Target, propanediol dehydratase from Aeromonadaceae: MKSLHEELPVVLVHLLAGCDAGLWQQVFYGIEEEGIPFLLQPTESGDVVTAAYDAAQRSPLLVGMACTRNDIVVHFKNLRPEAPLFRLSQPLQQKTDVLRSLGNNAARLVKGLPFKSL

Starting nanobody: QVQLQESGGGLVQAGGSLRLSCAASGFTFSDYQMGWYRQAPGKEREFVAAILRNGNTFYADSVKGRFTISRDNAKNTVYLQMNSLKPEDTAVYYCAAYQYRGFELNVYWGQGTQVTVSS

Computed backbone of the complex, before any changes:
């Protein structure tokens, strides 16, 4: 039986080992304020780009994300697996607006809307 | 206390139309995403359509262009308009309501309504 989150239209966010989701909270607020649902799921993957691509493959919304304590990646099912759409690093050194805009862009990718500059 | 009650199923000839309804109670309807799923005998349940709380809609490729999902938050009801029905659409159709924040996932399912499309 497939897991329920593989059947539900959400942006799936894979959390790699050591990821404190709180470091990326502004990103998640950015997704939510665009009205797109997301679900956080721990993963055993060792590579953030691969984990984001896998998340995109599992979601009916075709958009997937993954994060570590240092990086967050936005991916899309139709891209080459090694070439994600967006990546930000060093969350504590990023401006709040940049983190928020990344989340907006993940949601906008779902909606087919223009992206904000990061 | 949560209830999802589907209605509108039945027998229809190929090429025909049906409109399914799902009346919801026991939760704040406007805060939930709503969806339709179906299960044919001997097959796994499959996604059909979803409508997010912001109004965005998503469809399985097999129904795109033929089915339309909509919601009426004032009546706590989600609808599935099914046009150009094919025998392959024969299944039990289930309404689902889902909401999640971070790690929390709430999913409620209806009892299902049978749709039978004769050739």
């Amino acid at each position: 039986m497939k897991s329920l989150h593989e059947e539900l239209p959400v942006v799936l966010v894979h959390l790699l080992a050591g990821c404190d989701a709180g470091l990326w909270q502004q990103v998640f607020y950015g997704i939510e304020e665009e009205g797109i649902p997301f679900l956080l799921q721990p993963t055993e993957s060792g590579d953030v780009v691969t984990a984001a691509y896998d998340a995109a493959q599992r979601s009916p919304l075709l958009v997937g994300m993954a994060c570590t304590r240092n990086d967050i990646v936005v991916h899309f099912k139709n891209l080459r697996p090694e070439a994600p759409l967006f990546r930000l690093s060093q969350p504590l050194q990023q401006k709040t607006d940049v983190l928020r805009s990344l989340g907006n862009n993940a949601a906008r990718l779902v909606k087919g809307l223009p992206f904000k500059s990061l | 206390q949560v209830q999802l009650q589907e209605s509108g199923g039945g027998l229809v000839q190929a090429g025909g139309s049906l409109r399914l309804s799902c009346a919801a109670s026991g939760f704040t309807f406007s805060d939930y995403q709503m969806g339709w799923y179906r299960q044919a005998p001997g097959k796994e349940r499959e996604f059909v359509a979803a409508i997010l709380r912001n109004g965005n809609t998503f469809y399985a490729d097999s129904v795109k262009g033929r089915f339309t999902i909509s919601r009426d938050n004032a009546k706590n009801t989600v609808y599935l308009q099914m046009n150009s029905l094919k025998p392959e659409d024969t299944a039990v159709y289930y309404c689902a309501a889902y909401q999640y924040r971070g790690f929390e996932l709430n999913v409620y399912w209806g009892q299902g309504t049978q749709v039978t499309v004769s050739s």

The site centres on two largely nonpolar stretches of the target, Leu8 to Val10 and Gly35 to Leu40, with Leu61, Val110 and the charged Glu7, Glu32 and Lys111 around them. Numbering is sequential along each chain and follows no antibody scheme. Every structure and binding outcome here comes from computation, not experiment.

The first design makes the replacement Y98W in CDR3, where the tyrosine rests against target Leu8 and Pro9 and hydrogen bonds to the Pro9 backbone. After Y98W, the binder is predicted to bind more loosely. No reliable pose emerges, though the larger ring may be hard to fit. The starting sequence remains the working design.

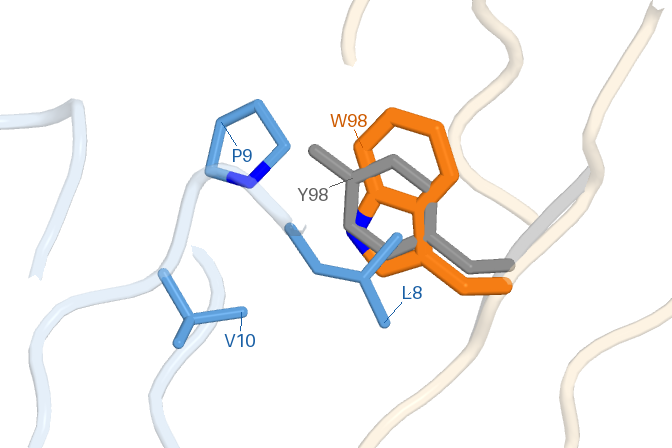
Y98W beside target Leu8, Pro9 and Val10, with the old side chain gray, the new one orange and target residues blue. These views use one predicted model apiece and draw its polar contacts as dashes; the text follows the consensus of the predictions, so the two can differ.

Next, L52D and Y98N replace a leucine touching target Pro37 and that same tyrosine. The pair's predicted affinity trails that of the working design, and its placement is uncertain. Polar groups probably suit these prolines poorly, but neither replacement can be blamed alone.

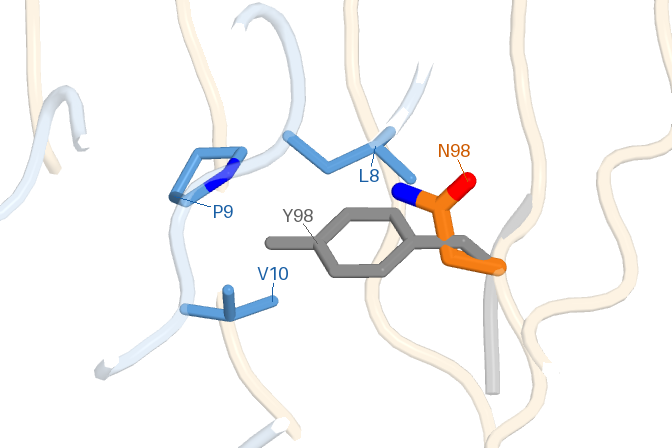
Y98N laid onto the earlier pose, near target Leu8, Pro9 and Val10.

R53K changes a CDR2 arginine that only grazes target Glu32. This variant is modelled as about an equally effective binder and is not kept. The lysine finds no steady partner, while binder Phe47 picks up target Pro60. The arginine's contact apparently contributes little.

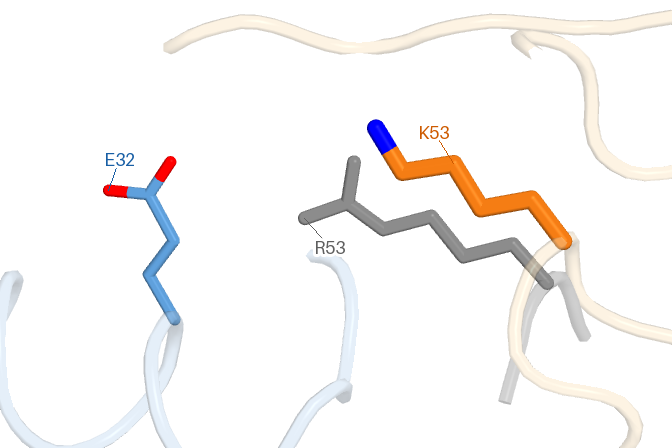
R53K near target Glu32.

N54G and Y100F come together. Binder Asn54 skims target Glu34, Gly35 and Ile36, while Tyr100 lies against target Val10, Pro37, Phe38 and Leu39. Predicted engagement improves, and both enter the working design.

The pose shifts, leaving Phe100 on target Pro37 and Phe38 and Gly54 without a stable contact. Binder Gln33 gains a hydrogen bond to the target Pro9 backbone, and binder Phe47 and Phe103 reach target Pro60 and Phe38, respectively. Some packing is lost, including that of Tyr98 against target Leu8. The benefit may come from this reseating, and this design alone cannot divide the credit.

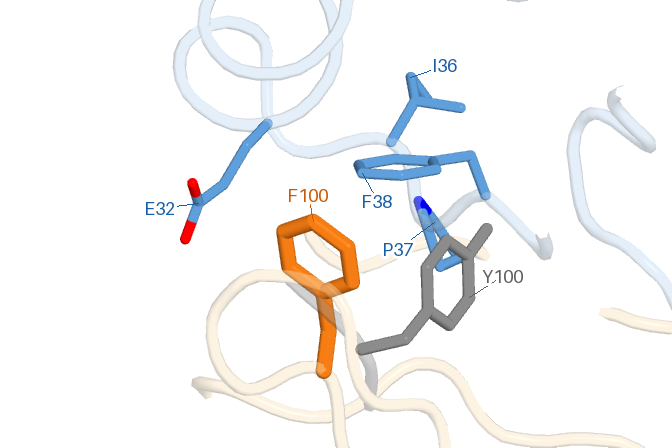
Y100F near target Glu32, Ile36, Pro37 and Phe38, with the old binder laid onto the new pose.

Y98L replaces a tyrosine that now touches only target Pro9. In the model, it appears to improve binding greatly, and it is carried forward. Leu98 spans target Pro9 and Pro37, binder Phe100 gains target Gly35 and Ile36, and the binder's Gly102 backbone hydrogen bonds to target Glu32. A compact, branched side chain plausibly fits between the prolines better than a ring, letting CDR3 settle.

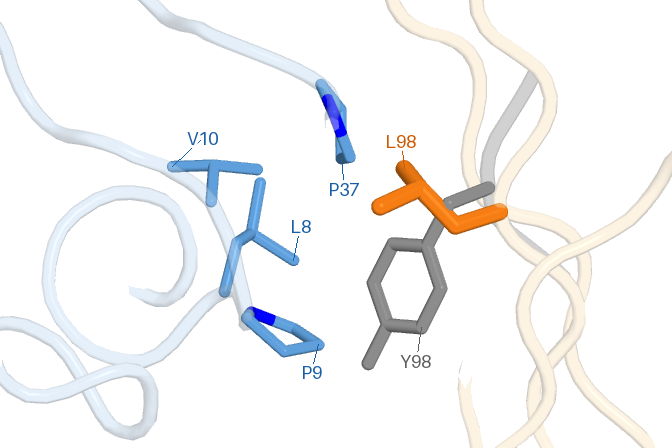
Y98L among target Leu8, Pro9, Val10 and Pro37.

F100E puts an acid in place of the ring covering target Gly35, Ile36 and Pro37. The binder is then expected to bind far more loosely. There is no dependable pose, but burying a charge on this nonpolar patch would presumably be costly.

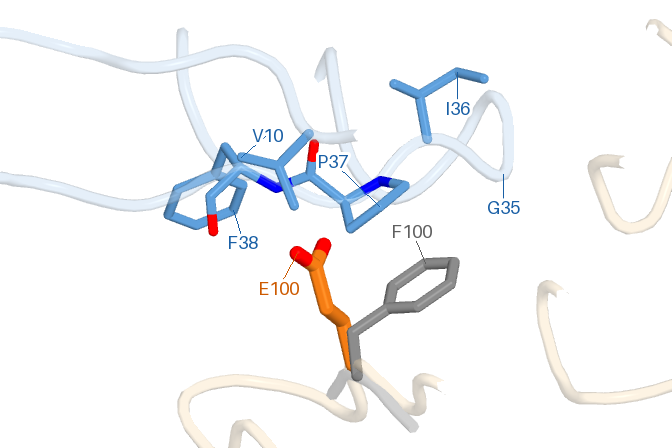
F100E laid onto the earlier pose, by target Val10 and Gly35 to Phe38.

N56F and L98W alter an asparagine that contacts target Lys111 and hydrogen bonds to its backbone, and the leucine bridging the target prolines. Computed affinity falls far below that of the working design. In a shifted pose, Phe56 touches target Val110 and Lys111 without the hydrogen bond. Trp98 trades target Pro37 for Leu8 and bonds to the Pro9 backbone, while binder Gln33 loses its hold there. That fits the earlier tryptophan result, although either replacement could contribute.

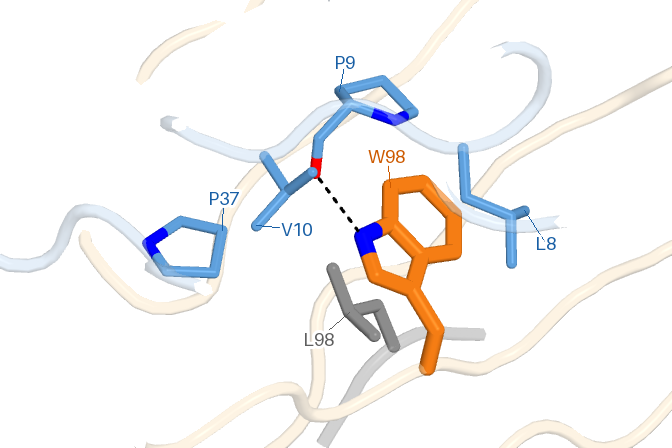
L98W among target Leu8, Pro9, Val10 and Pro37.

F58L and L98A shrink both the ring lying on target Leu61 and Val110 and the bridging leucine. The variant is predicted to be a much weaker binder, with no trustworthy pose. Lost nonpolar packing at either position is a reasonable guess.

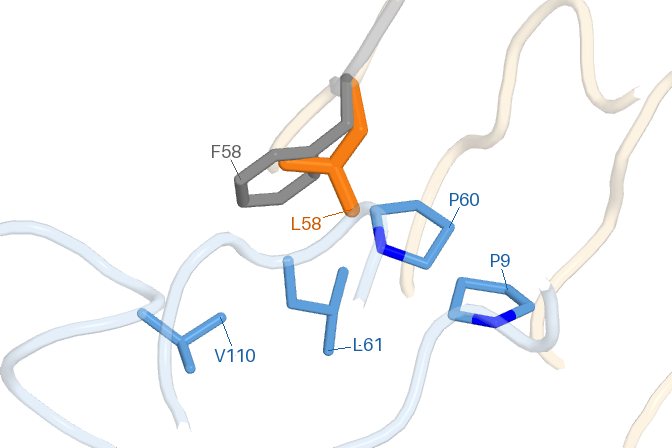
F58L laid onto the earlier pose, near target Pro9, Pro60, Leu61 and Val110.

F103G removes a CDR3 ring that sits against target Phe28, Phe38 and Leu40. Modelled engagement is comparable, and the working design keeps Phe103. Gly103 merely brushes target Glu32, but binder Phe100 moves toward target Glu32 and Phe38, and binder Leu105 meets target Val10. Those neighbours may compensate, so a well-packed residue need not be essential.

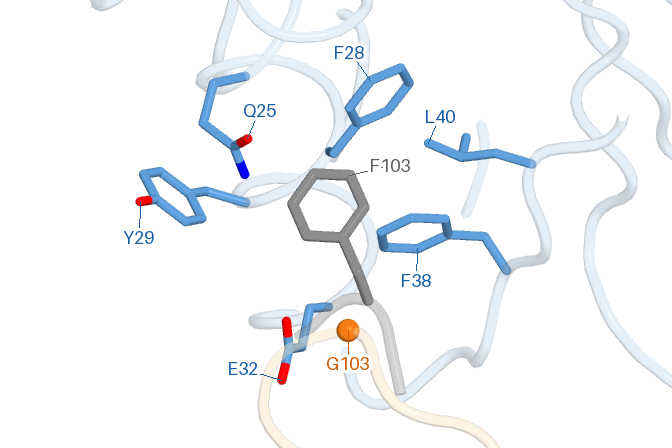
F103G near target Phe28, Glu32, Phe38 and Leu40.

Q33N shortens the CDR1 glutamine that touches target Pro9 and Pro37 and bonds to the Pro9 backbone. It appears to impair predicted binding. Asn33 hardly reaches target Pro37, the hydrogen bond is gone, and binder Leu98 also loses that proline. The amide likely needs glutamine's extra methylene for reach.

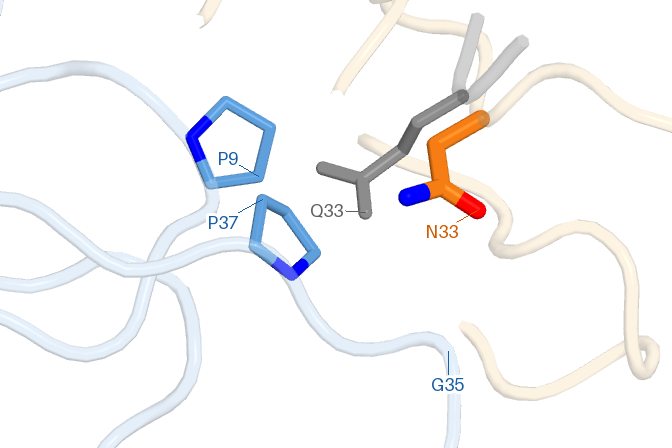
Q33N near target Pro9, Gly35 and Pro37.

F100Y returns a hydroxyl to the ring over target Gly35, Ile36 and Pro37. With it, the binder is expected to hold less tightly. Tyr100 hydrogen bonds to the target Gly35 backbone but loses Ile36, so the bond may not repay the lost packing and the cost of shedding water. This suggests Y100F contributed to the earlier paired gain.

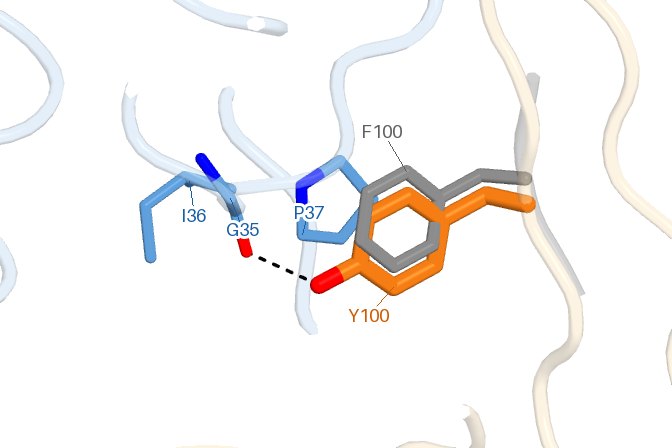
F100Y against target Gly35, Ile36 and Pro37.

A50Y and R101N change an alanine packed against target Pro9 and an arginine in light contact with target Glu32. Their predicted affinity lags far behind the working design's, and no pose is convincing. Tyrosine may crowd the proline, but losing the arginine could also matter.

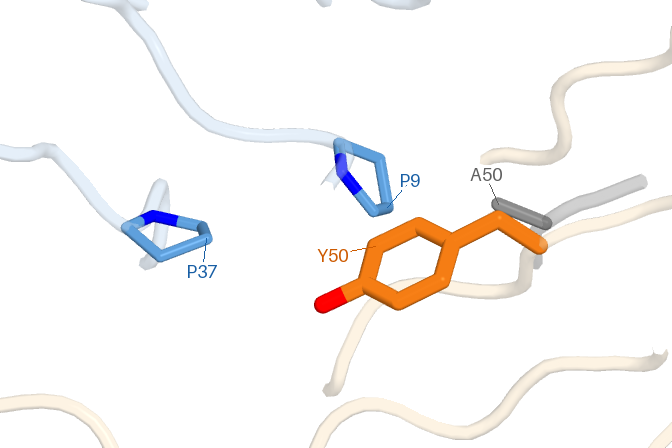
A50Y near target Pro9 and Pro37.

R101S changes only that arginine beside target Glu32. This design is computed to be a much weaker binder. Ser101 has no lasting target contact, and so small a contact change does not explain the drop. Longer-range charge attraction or loop shape may be involved.

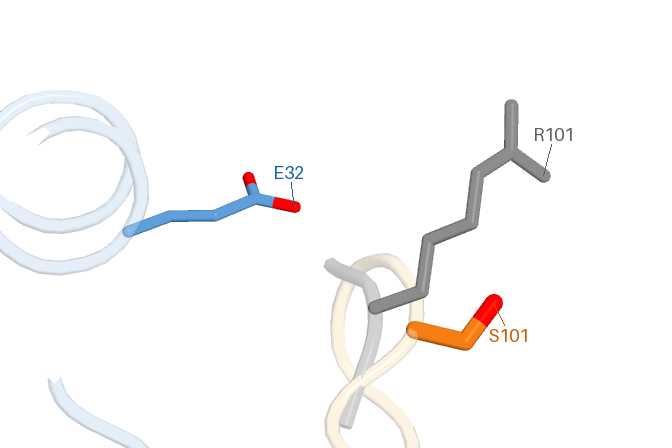
R101S near target Glu32.

R53T and F100V replace an arginine now grazing target Gly35 and the ring on target Gly35 to Pro37. Predicted engagement stays about level, and neither is adopted. Thr53 still grazes target Gly35, while a shifted pose puts Val100 on target Val10 and Leu39. Binder Arg101 forms a salt bridge with target Glu32, which may offset the missing ring.

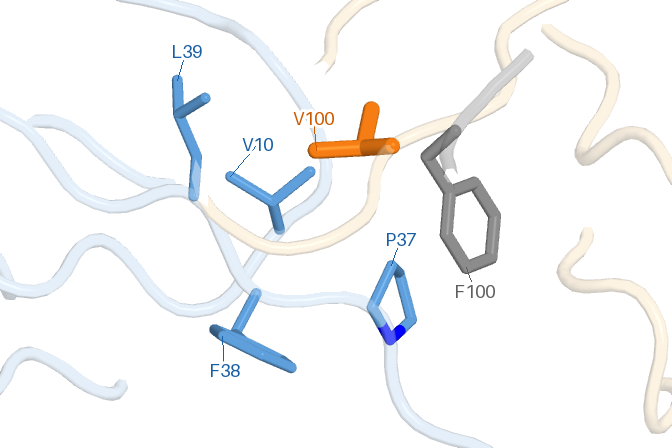
F100V near target Val10, Pro37, Phe38 and Leu39, with the old binder laid onto the new pose.

L52I and N56Q are conservative CDR2 replacements. Leu52 lightly touches target Ile36, Leu61 and Val110, and Asn56 bonds to the target Lys111 backbone. Together they appear to impair modelled binding severely. With no reliable pose, altered branching and a longer amide are both only suspects.

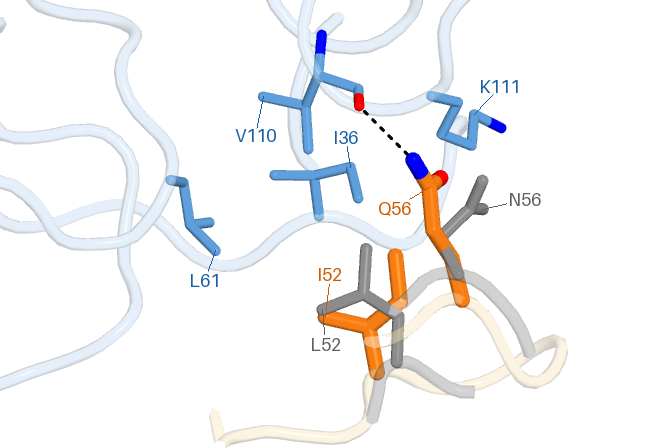
N56Q and L52I near target Ile36, Leu61, Val110 and Lys111.

N56E and F103Y change the same asparagine and the ring against target Phe28, Phe38 and Leu40. Afterward, the binder is predicted to bind much more loosely. Glu56 touches target Lys111 with neither the backbone bond nor a salt bridge. Tyr103 loses target Phe28, and binder Leu98 loses target Pro37. Since position 103 tolerates glycine, the missing bond is a plausible cause, though an added hydroxyl could carry its own penalty.

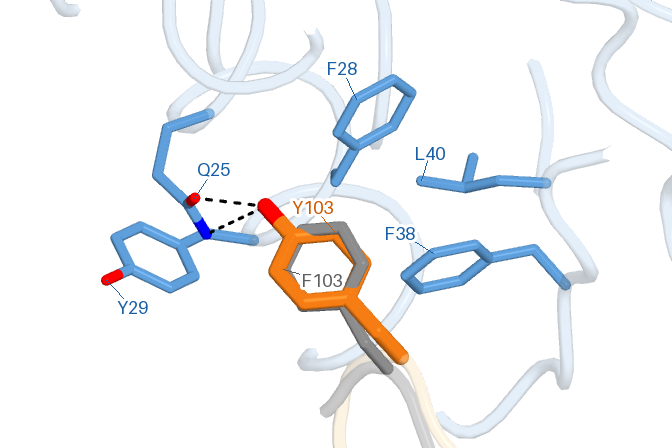
F103Y near target Gln25, Phe28, Tyr29, Phe38 and Leu40.

F100L swaps the ring on target Gly35, Ile36 and Pro37 for an aliphatic side chain. Its expected affinity falls far short of the working design's. No clear pose explains why leucine fares so much worse than the valine design, but hydrophobicity alone seems insufficient.

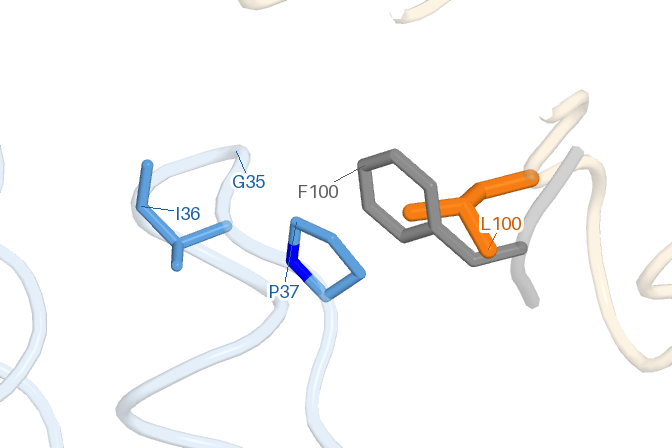
F100L laid onto the earlier pose, by target Gly35, Ile36 and Pro37.

The best design overall carries N54G, Y98L and Y100F, has a confidently modelled interface, and is predicted to bind far better than the start: QVQLQESGGGLVQAGGSLRLSCAASGFTFSDYQMGWYRQAPGKEREFVAAILRGGNTFYADSVKGRFTISRDNAKNTVYLQMNSLKPEDTAVYYCAALQFRGFELNVYWGQGTQVTVSS

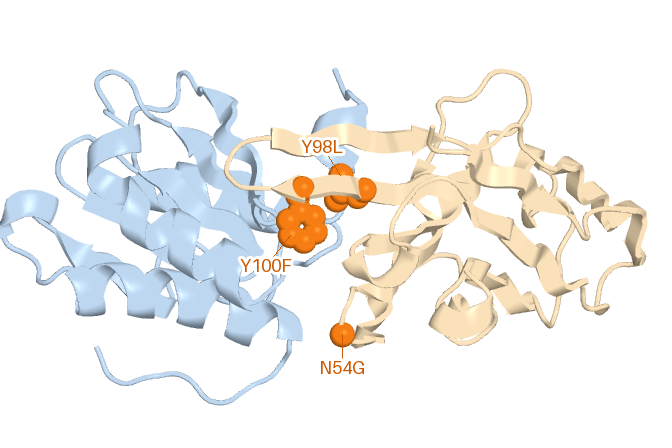
The final complex, with the target pale blue, the binder pale orange and side chains that differ from the start as orange spheres.

The predictions favor a binder fitted closely around target Pro9 and Pro37. That means leucine at 98 to span them, glutamine at 33 to reach the Pro9 backbone, and phenylalanine at 100 to cover target Gly35 to Pro37. They also favor binder Arg101, despite its sparse contacts. On evidence from paired replacements only, they support a small Ala50, Leu52, a hydrogen-bonding Asn56 and an aromatic Phe58 in the binder.

Binder positions 53 and 103 look more forgiving, accepting lysine and glycine respectively. The choices to avoid, by these predictions, are tryptophan at 98, a shorter amide at 33, serine at 101, and glutamate, leucine or, less severely, tyrosine at 100.